Researcher: The target is Phloem sap 13 kDa protein 1: MGSFFSSLVTPPPAGDDPNSAVVAAHSKATYDQQWEAAKSSGKLLVIDFSASWCGPCRFIEPAFKEMASRFTDVVFVKIDVDELADVAKTWKVEAMPTFVLAKGGKEVSRVVGAKKDELERKISMYISS

The starting minibinder is: GPPFVPENPDAMPWPPEYEDPMENLRYLFGVNTYYMSEEERREYRRMVERRLKAKGLSPELVREIMDLFDEVMRAQ

This is the structural model for those sequences.
Amino acid sequence: MGSFFSSLVTPPPAGDDPNSAVVAAHSKATYDQQWEAAKSSGKLLVIDFSASWCGPCRFIEPAFKEMASRFTDVVFVKIDVDELADVAKTWKVEAMPTFVLAKGGKEVSRVVGAKKDELERKISMYISS
Amino acid sequence: GPPFVPENPDAMPWPPEYEDPMENLRYLFGVNTYYMSEEERREYRRMVERRLKAKGLSPELVREIMDLFDEVMRAQ
Repeated sequence: MGSFFSSLVTPPPAGDDPNSAVVAAHSKATYDQQWEAAKSSGKLLVIDFSASWCGPCRFIEPAFKEMASRFTDVVFVKIDVDELADVAKTWKVEAMPTFVLAKGGKEVSRVVGAKKDELERKISMYISS
Repeated sequence: GPPFVPENPDAMPWPPEYEDPMENLRYLFGVNTYYMSEEERREYRRMVERRLKAKGLSPELVREIMDLFDEVMRAQ
């Protein structure tokens, strides 16, 4: 009964921003495509696990978009945890936002919370390693 | 005090799975609305009521759930 209600009371996700360098993955296929592309190219991948009910996610969103526009050699993907719950579960996301940093098909770091300075520092750290 | 206050203001946890479905709903209503404006909360309320009715829940159960929602809003 409890999990039956969660989809009924979930706010709709925010619409896509067509001017953003962030890839909004609305399907597992899109997520898998971005994962494989980043793995194959050797680029750092940053996955933003977000939710429409998450105020801190709203606060950091402009900074995340700005980072995506500046770190053009990094792949930035946004996942709504209610839309792609299986992917969020696979990564054991326990709070939103969670930013997973992956390189070479492997998680290298993560940031839990709307901590824009820490996120930028870790992105900078892992671009070259 | 309020029924939901985030422990970490930088991050929102997954809703827990309570054994009592009404407690699950209370938590979800709190989490889903905490950062909403009054206008957003009104739109959200309409959406929830519409979805519950579309699922075929009895009018009595829908009323009970929406009364719970209003209780949560008053506590925030």

Modeller: Every structure and every effect on binding here comes from computation, not from experiment.

Researcher: What do Y44V and L52W, both in the binder's second helix, do together?

Modeller: The variant is predicted to bind far worse than the starting design. Originally, Y44 hydrogen-bonds to the backbone of target V9 and rests against target V9 and P11, while L52 meets target F5 and L8. Valine cannot make that bond, and tryptophan may crowd the target helix, but no reliable binding mode emerges to show which matters more.

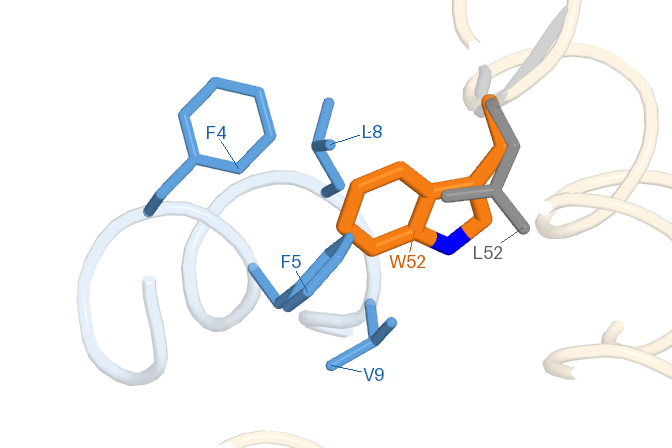
L52W laid onto the parent's pose near target F4, F5, L8 and V9, with the old side chain gray, the new one orange and target residues blue. In every panel, a dashed line is a polar contact in that particular model; the discussion ignores those that don't recur across predictions.

Researcher: What about P9L, A11I, V31D and R51V on the starting design?

Modeller: That combination ranks far lower, and its placement is uncertain. In the parent, loop residues P9 and A11 only graze the target, V31 in the first helix touches target W53, and R51 in the second hydrogen-bonds to the backbone of target S7, L8 and T10. Removing those bonds or putting a charge beside the tryptophan could each be costly.

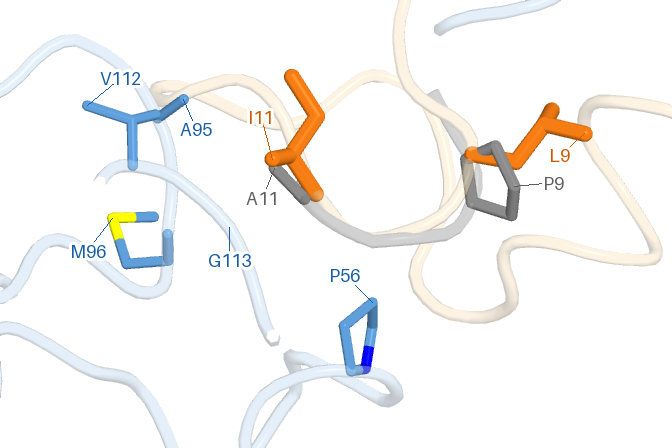
A11I and P9L, with target P56, A95, M96, V112 and G113.

Researcher: And W14F, in the loop before the binder's first helix?

Modeller: It is expected to enhance affinity, and this variant becomes the parent. Phenylalanine keeps the tryptophan's packing against target V81, E94 and M96 but gives up a hydrogen bond to the backbone of target V93. Binder L52 also loses touch with target L8. The smaller ring may fit more comfortably, though the contacts alone don't explain the gain.

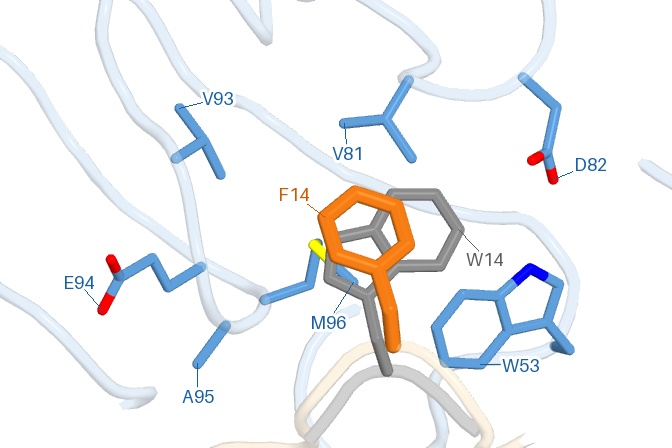
W14F among target W53, V81, D82, V93, E94, A95 and M96.

Researcher: How does N32R, in the first helix, fare?

Modeller: It is predicted to destabilize the complex severely. N32 hydrogen-bonds to the backbone of target V9 and touches target P11. Arginine keeps the proline contact, reaches target W53 and forms a salt bridge with target D82, but the backbone bond goes, and binder M47 parts from target P12. The salt bridge apparently cannot repay the cost of fitting a long, charged side chain here.

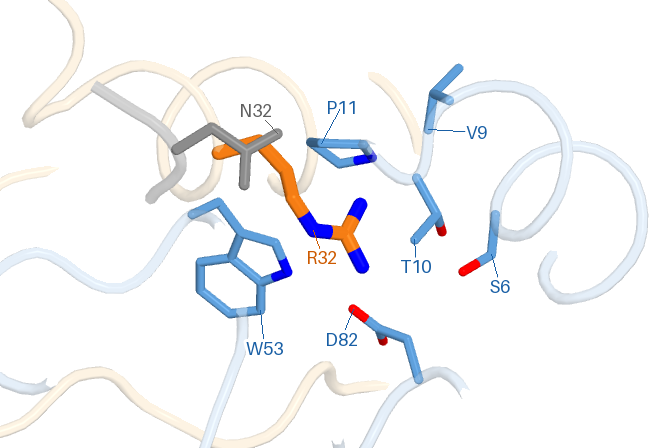
N32R beside target S6, V9, T10, P11, W53 and D82.

Researcher: Suppose N24Y, M36D, V48R and I65W come together.

Modeller: Predicted binding is much worse, with no dependable pose. In the parent, N24 hydrogen-bonds to the backbone of target G2, while M36, V48 and I65 cover target P11, V9 and F5, respectively. Two of those nonpolar side chains become charged and the third grows bulky, which plausibly disrupts the packing, although no single mutation can be blamed.

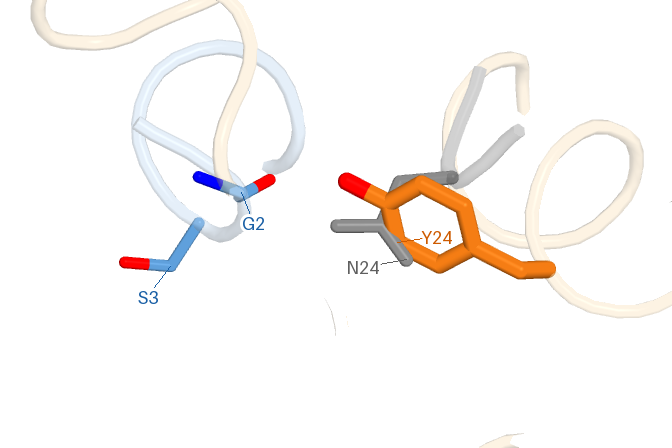
N24Y, superimposed on the parent's pose, near target G2 and S3.

Researcher: What does M12V do in the binder's opening loop?

Modeller: This variant ranks lower than the parent. Like methionine, valine sits against target W53, C54 and P56, and the backbone hydrogen bond with target M96 remains. The unchanged contacts leave the loss unexplained; perhaps the shorter side chain fills the space less fully.

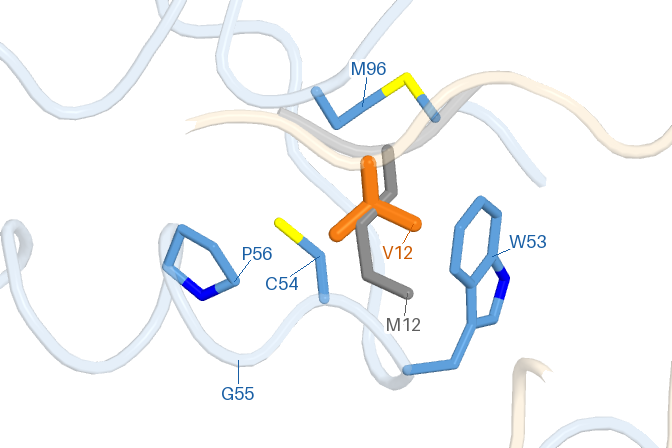
M12V against target W53, C54, G55, P56 and M96.

Researcher: And M12V paired with N32Y?

Modeller: The pair is predicted to bind better, and both mutations carry forward. V12 retains the methionine's contacts. Y32 trades the asparagine's bond to the target backbone for packing across target V9, T10, P11 and W53. Elsewhere, binder N24 gains a hydrogen bond to target S6, binder R51 loses its bond to target S7, and binder L52 shifts from target F5 to L8. Since M12V alone ranks lower, the gain points to N32Y, whose ring probably suits this largely nonpolar patch better than asparagine or arginine.

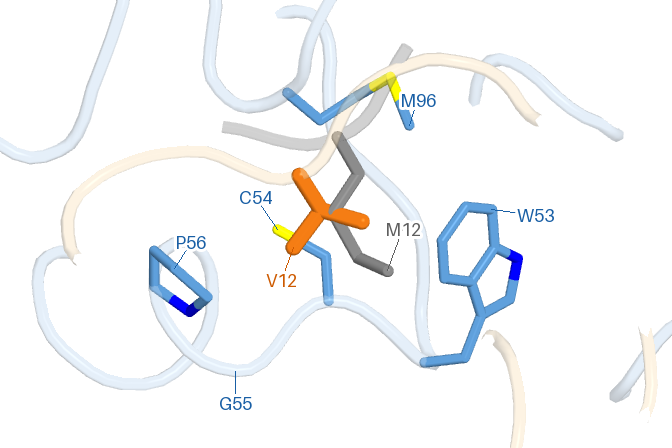
M12V in the paired variant, with target W53, C54, G55, P56 and M96.

Researcher: From that parent, what happens with V12I and Y44L?

Modeller: Expected affinity drops sharply, and the binder cannot be placed with confidence. Isoleucine adds bulk where V12 meets target W53, C54 and P56. Leucine removes the ring that covers target V9 and P11, along with the hydroxyl available to the target backbone. Nonpolar character alone may be insufficient at binder position 44, but V12I could contribute too.

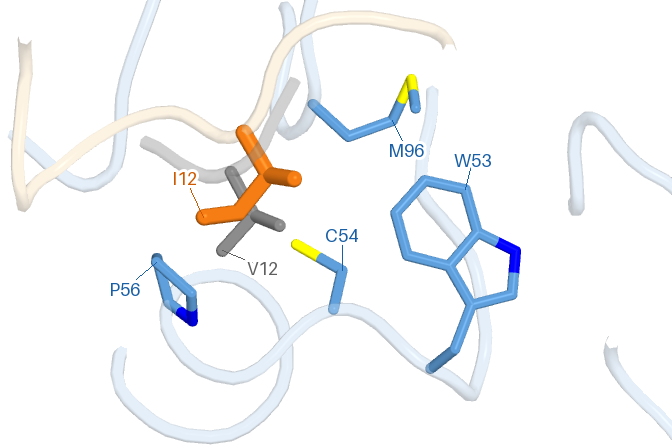
V12I next to target W53, C54, P56 and M96.

Researcher: How about F14M with Y32F?

Modeller: They rank about level with the parent, which stays. M14 keeps the packing on target V81, E94 and M96 and the backbone bond to E94 that F14 makes in this parent, but no longer touches target V93. F32 meets the same target residues as Y32, suggesting that the ring matters more there than the hydroxyl.

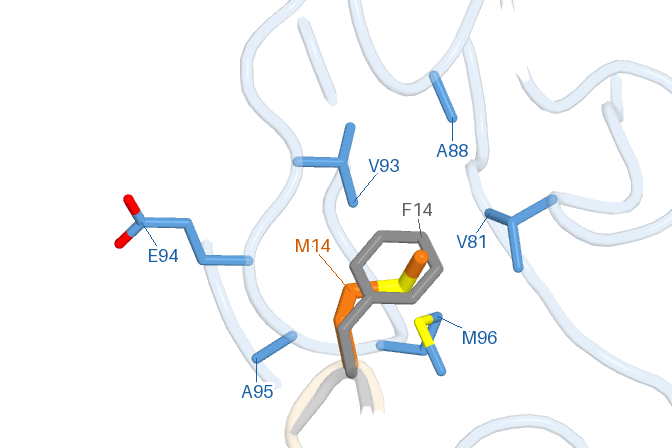
F14M surrounded by target V81, A88, V93, E94, A95 and M96.

Researcher: What comes of N8D, P16R, N24H and V31I?

Modeller: Together they are predicted to stabilize the complex, and all four pass into the new parent. In the first helix, H24 leans on target G2 in place of the asparagine's hydrogen bond to target S6, and I31 offers target W53 a larger nonpolar side chain than valine. Binder loop positions 8 and 16 make no persistent target contact before or after, and binder F14 loses its contact with target V93. Snugger helix packing is one possible reason, but the source of the gain is unresolved.

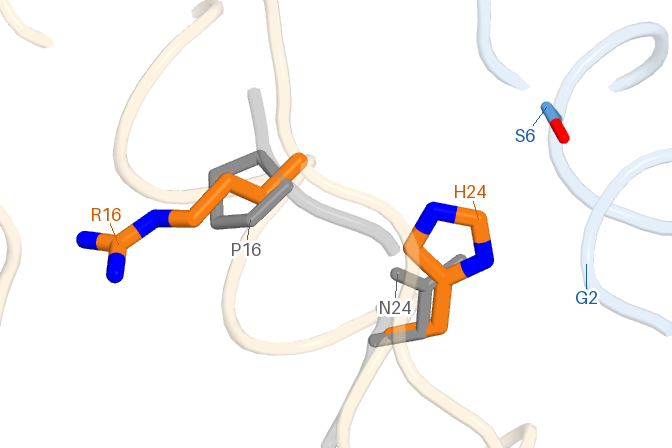
N24H and P16R, with target G2 and S6.

Researcher: What is the effect of A11Y in the opening loop?

Modeller: Predicted affinity is essentially unchanged, so the mutation is not kept. Alanine only brushes the target, whereas tyrosine settles against target A95. Binder V12 gains packing on target M96, while binder M36 loses target P11, so the changes may offset each other.

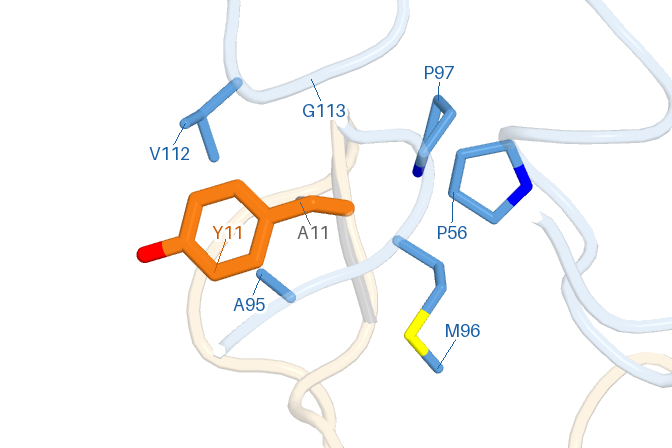
A11Y near target P56, A95, M96, P97, V112 and G113.

Researcher: Take E19G, Y35G, M47W and L52A together.

Modeller: That variant ranks far below the parent and has no convincing bound arrangement. In the parent, E19 has no lasting target contact and M47 only skims target residues 8 to 12. However, Y35 covers target G55 and P56, and L52 touches target L8. Glycine and alanine strip away much of that packing surface, and the new glycines may also loosen the binder's loops.

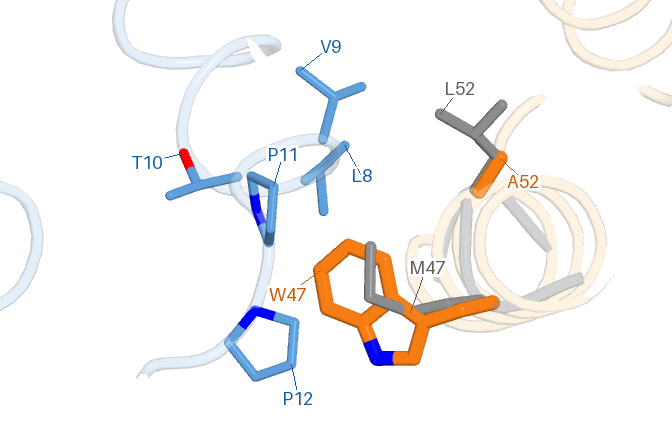
M47W and L52A, overlaid on the parent's pose, beside target L8, V9, T10, P11 and P12.

Researcher: And Y35A with Y44Q?

Modeller: These are expected to reduce affinity greatly, leaving the pose uncertain. The binder loses one ring from target G55 and P56 and another from target V9 and P11. Glutamine can donate a hydrogen bond, but may not reach the target backbone as Y44 does. Every variant replacing either tyrosine ranks far lower, though always with other mutations present.

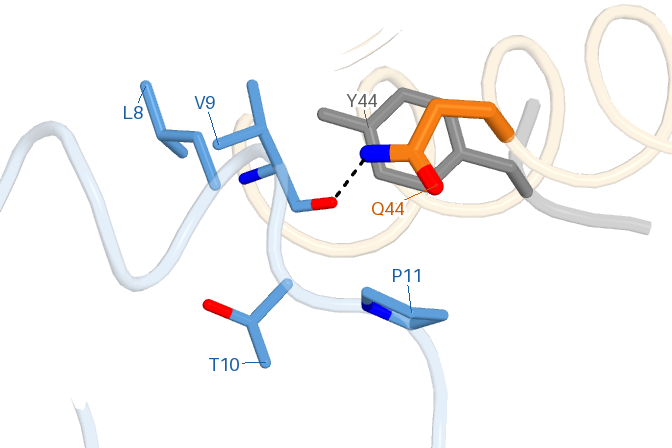
Y44Q alongside target L8, V9, T10 and P11.

Researcher: What about D10I, Y32H, R51F and K55E?

Modeller: The complex is predicted to be far less stable, with no trustworthy geometry. The parent's D10 lies against target G113 and pairs its backbone with target A114. Y32 spans target V9 to P11 and W53, R51 bonds to the backbone of target L8 and T10, and K55 touches target F4 and L8. Histidine is smaller and more polar than tyrosine, and phenylalanine cannot replace arginine's hydrogen bonds. Either could hurt, as could the other two mutations.

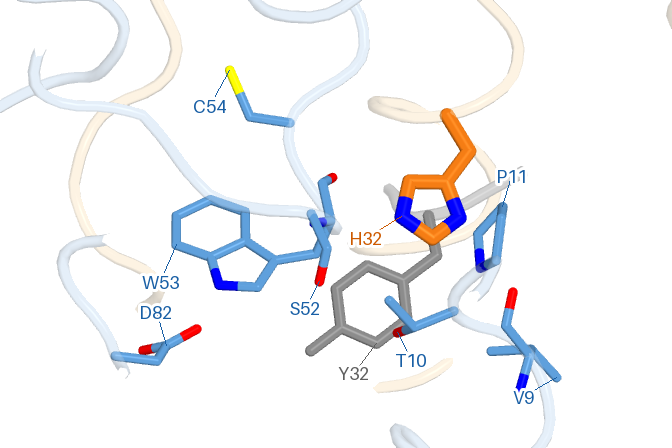
Y32H among target V9, T10, P11, S52, W53, C54 and D82.

Researcher: How do the loop mutations F14K and E19V compare with the parent?

Modeller: The variant is predicted to bind about equally well, and the parent is retained. K14 keeps the backbone bond and packing with target E94 and adds a salt bridge to it, but loses target V81. Charge pairing may compensate for lost nonpolar contact. Binder position 19 still makes no steady contact, and binder M47 picks up target P12.

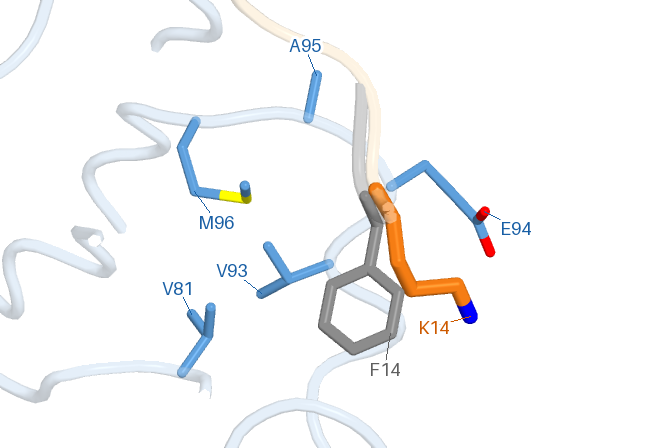
F14K with target V81, V93, E94, A95 and M96.

Researcher: What do P9V and Y32D do?

Modeller: They rank far lower, without a well-defined pose. Binder P9 hardly meets target P56, whereas Y32 packs broadly on target V9, T10, P11 and W53. Aspartate removes the ring and brings negative charge to a mostly nonpolar patch near target D82. That makes Y32D the likelier cause, though it is not isolated.

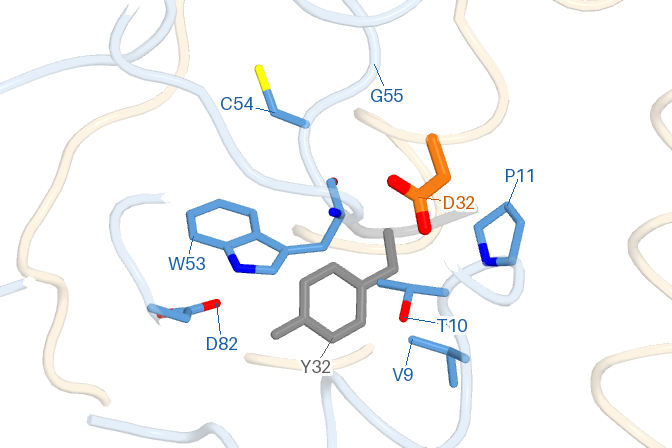
Y32D near target V9, T10, P11, W53, C54, G55 and D82.

Researcher: Which design ranks highest overall?

Modeller: The one carrying N8D, M12V, W14F, P16R, N24H, V31I and N32Y. It is predicted to bind far better than the start, and its interface is modelled with confidence. Its sequence is: GPPFVPEDPDAVPFPREYEDPMEHLRYLFGIYTYYMSEEERREYRRMVERRLKAKGLSPELVREIMDLFDEVMRAQ

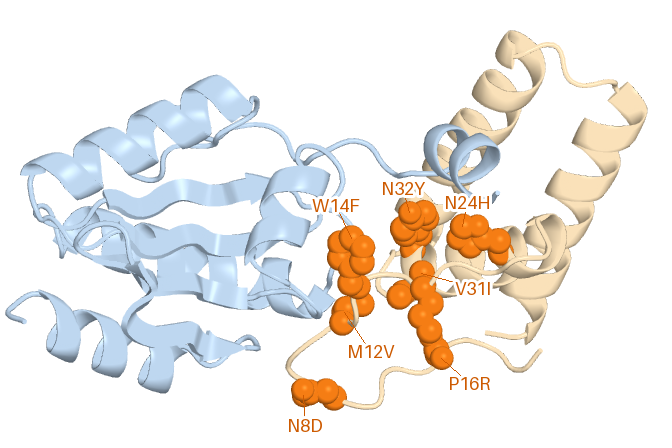
The whole final complex, with the target pale blue, the binder pale orange and side chains that differ from the start as orange spheres.

Researcher: What does this target want from a binder?

Modeller: The predictions favor nonpolar cover for the target's N-terminal helix, supplied by binder L25, L28, F29, V48, L52 and I65, with Y44 and R51 donating hydrogen bonds to the target backbone near that helix's end. They also favor a tyrosine or phenylalanine ring at binder position 32, bridging target V9 to P11 and W53, flanked by an aliphatic residue at 31 and by Y35 over target G55 and P56.

In the binder's opening loop, positions 10, 12 and 14 make backbone bonds to target A114, M96 and E94. Position 12 packs through a nonpolar side chain, with methionine ahead of valine in the direct comparison. At 14, phenylalanine ranks above tryptophan, while methionine and lysine appear tolerated.

The predictions argue against charge at binder position 32, even when it offers a salt bridge. Less certainly, because the mutations come in groups, they also argue against charging positions 31, 36 and 48, or giving up Y35, Y44, R51 or L52.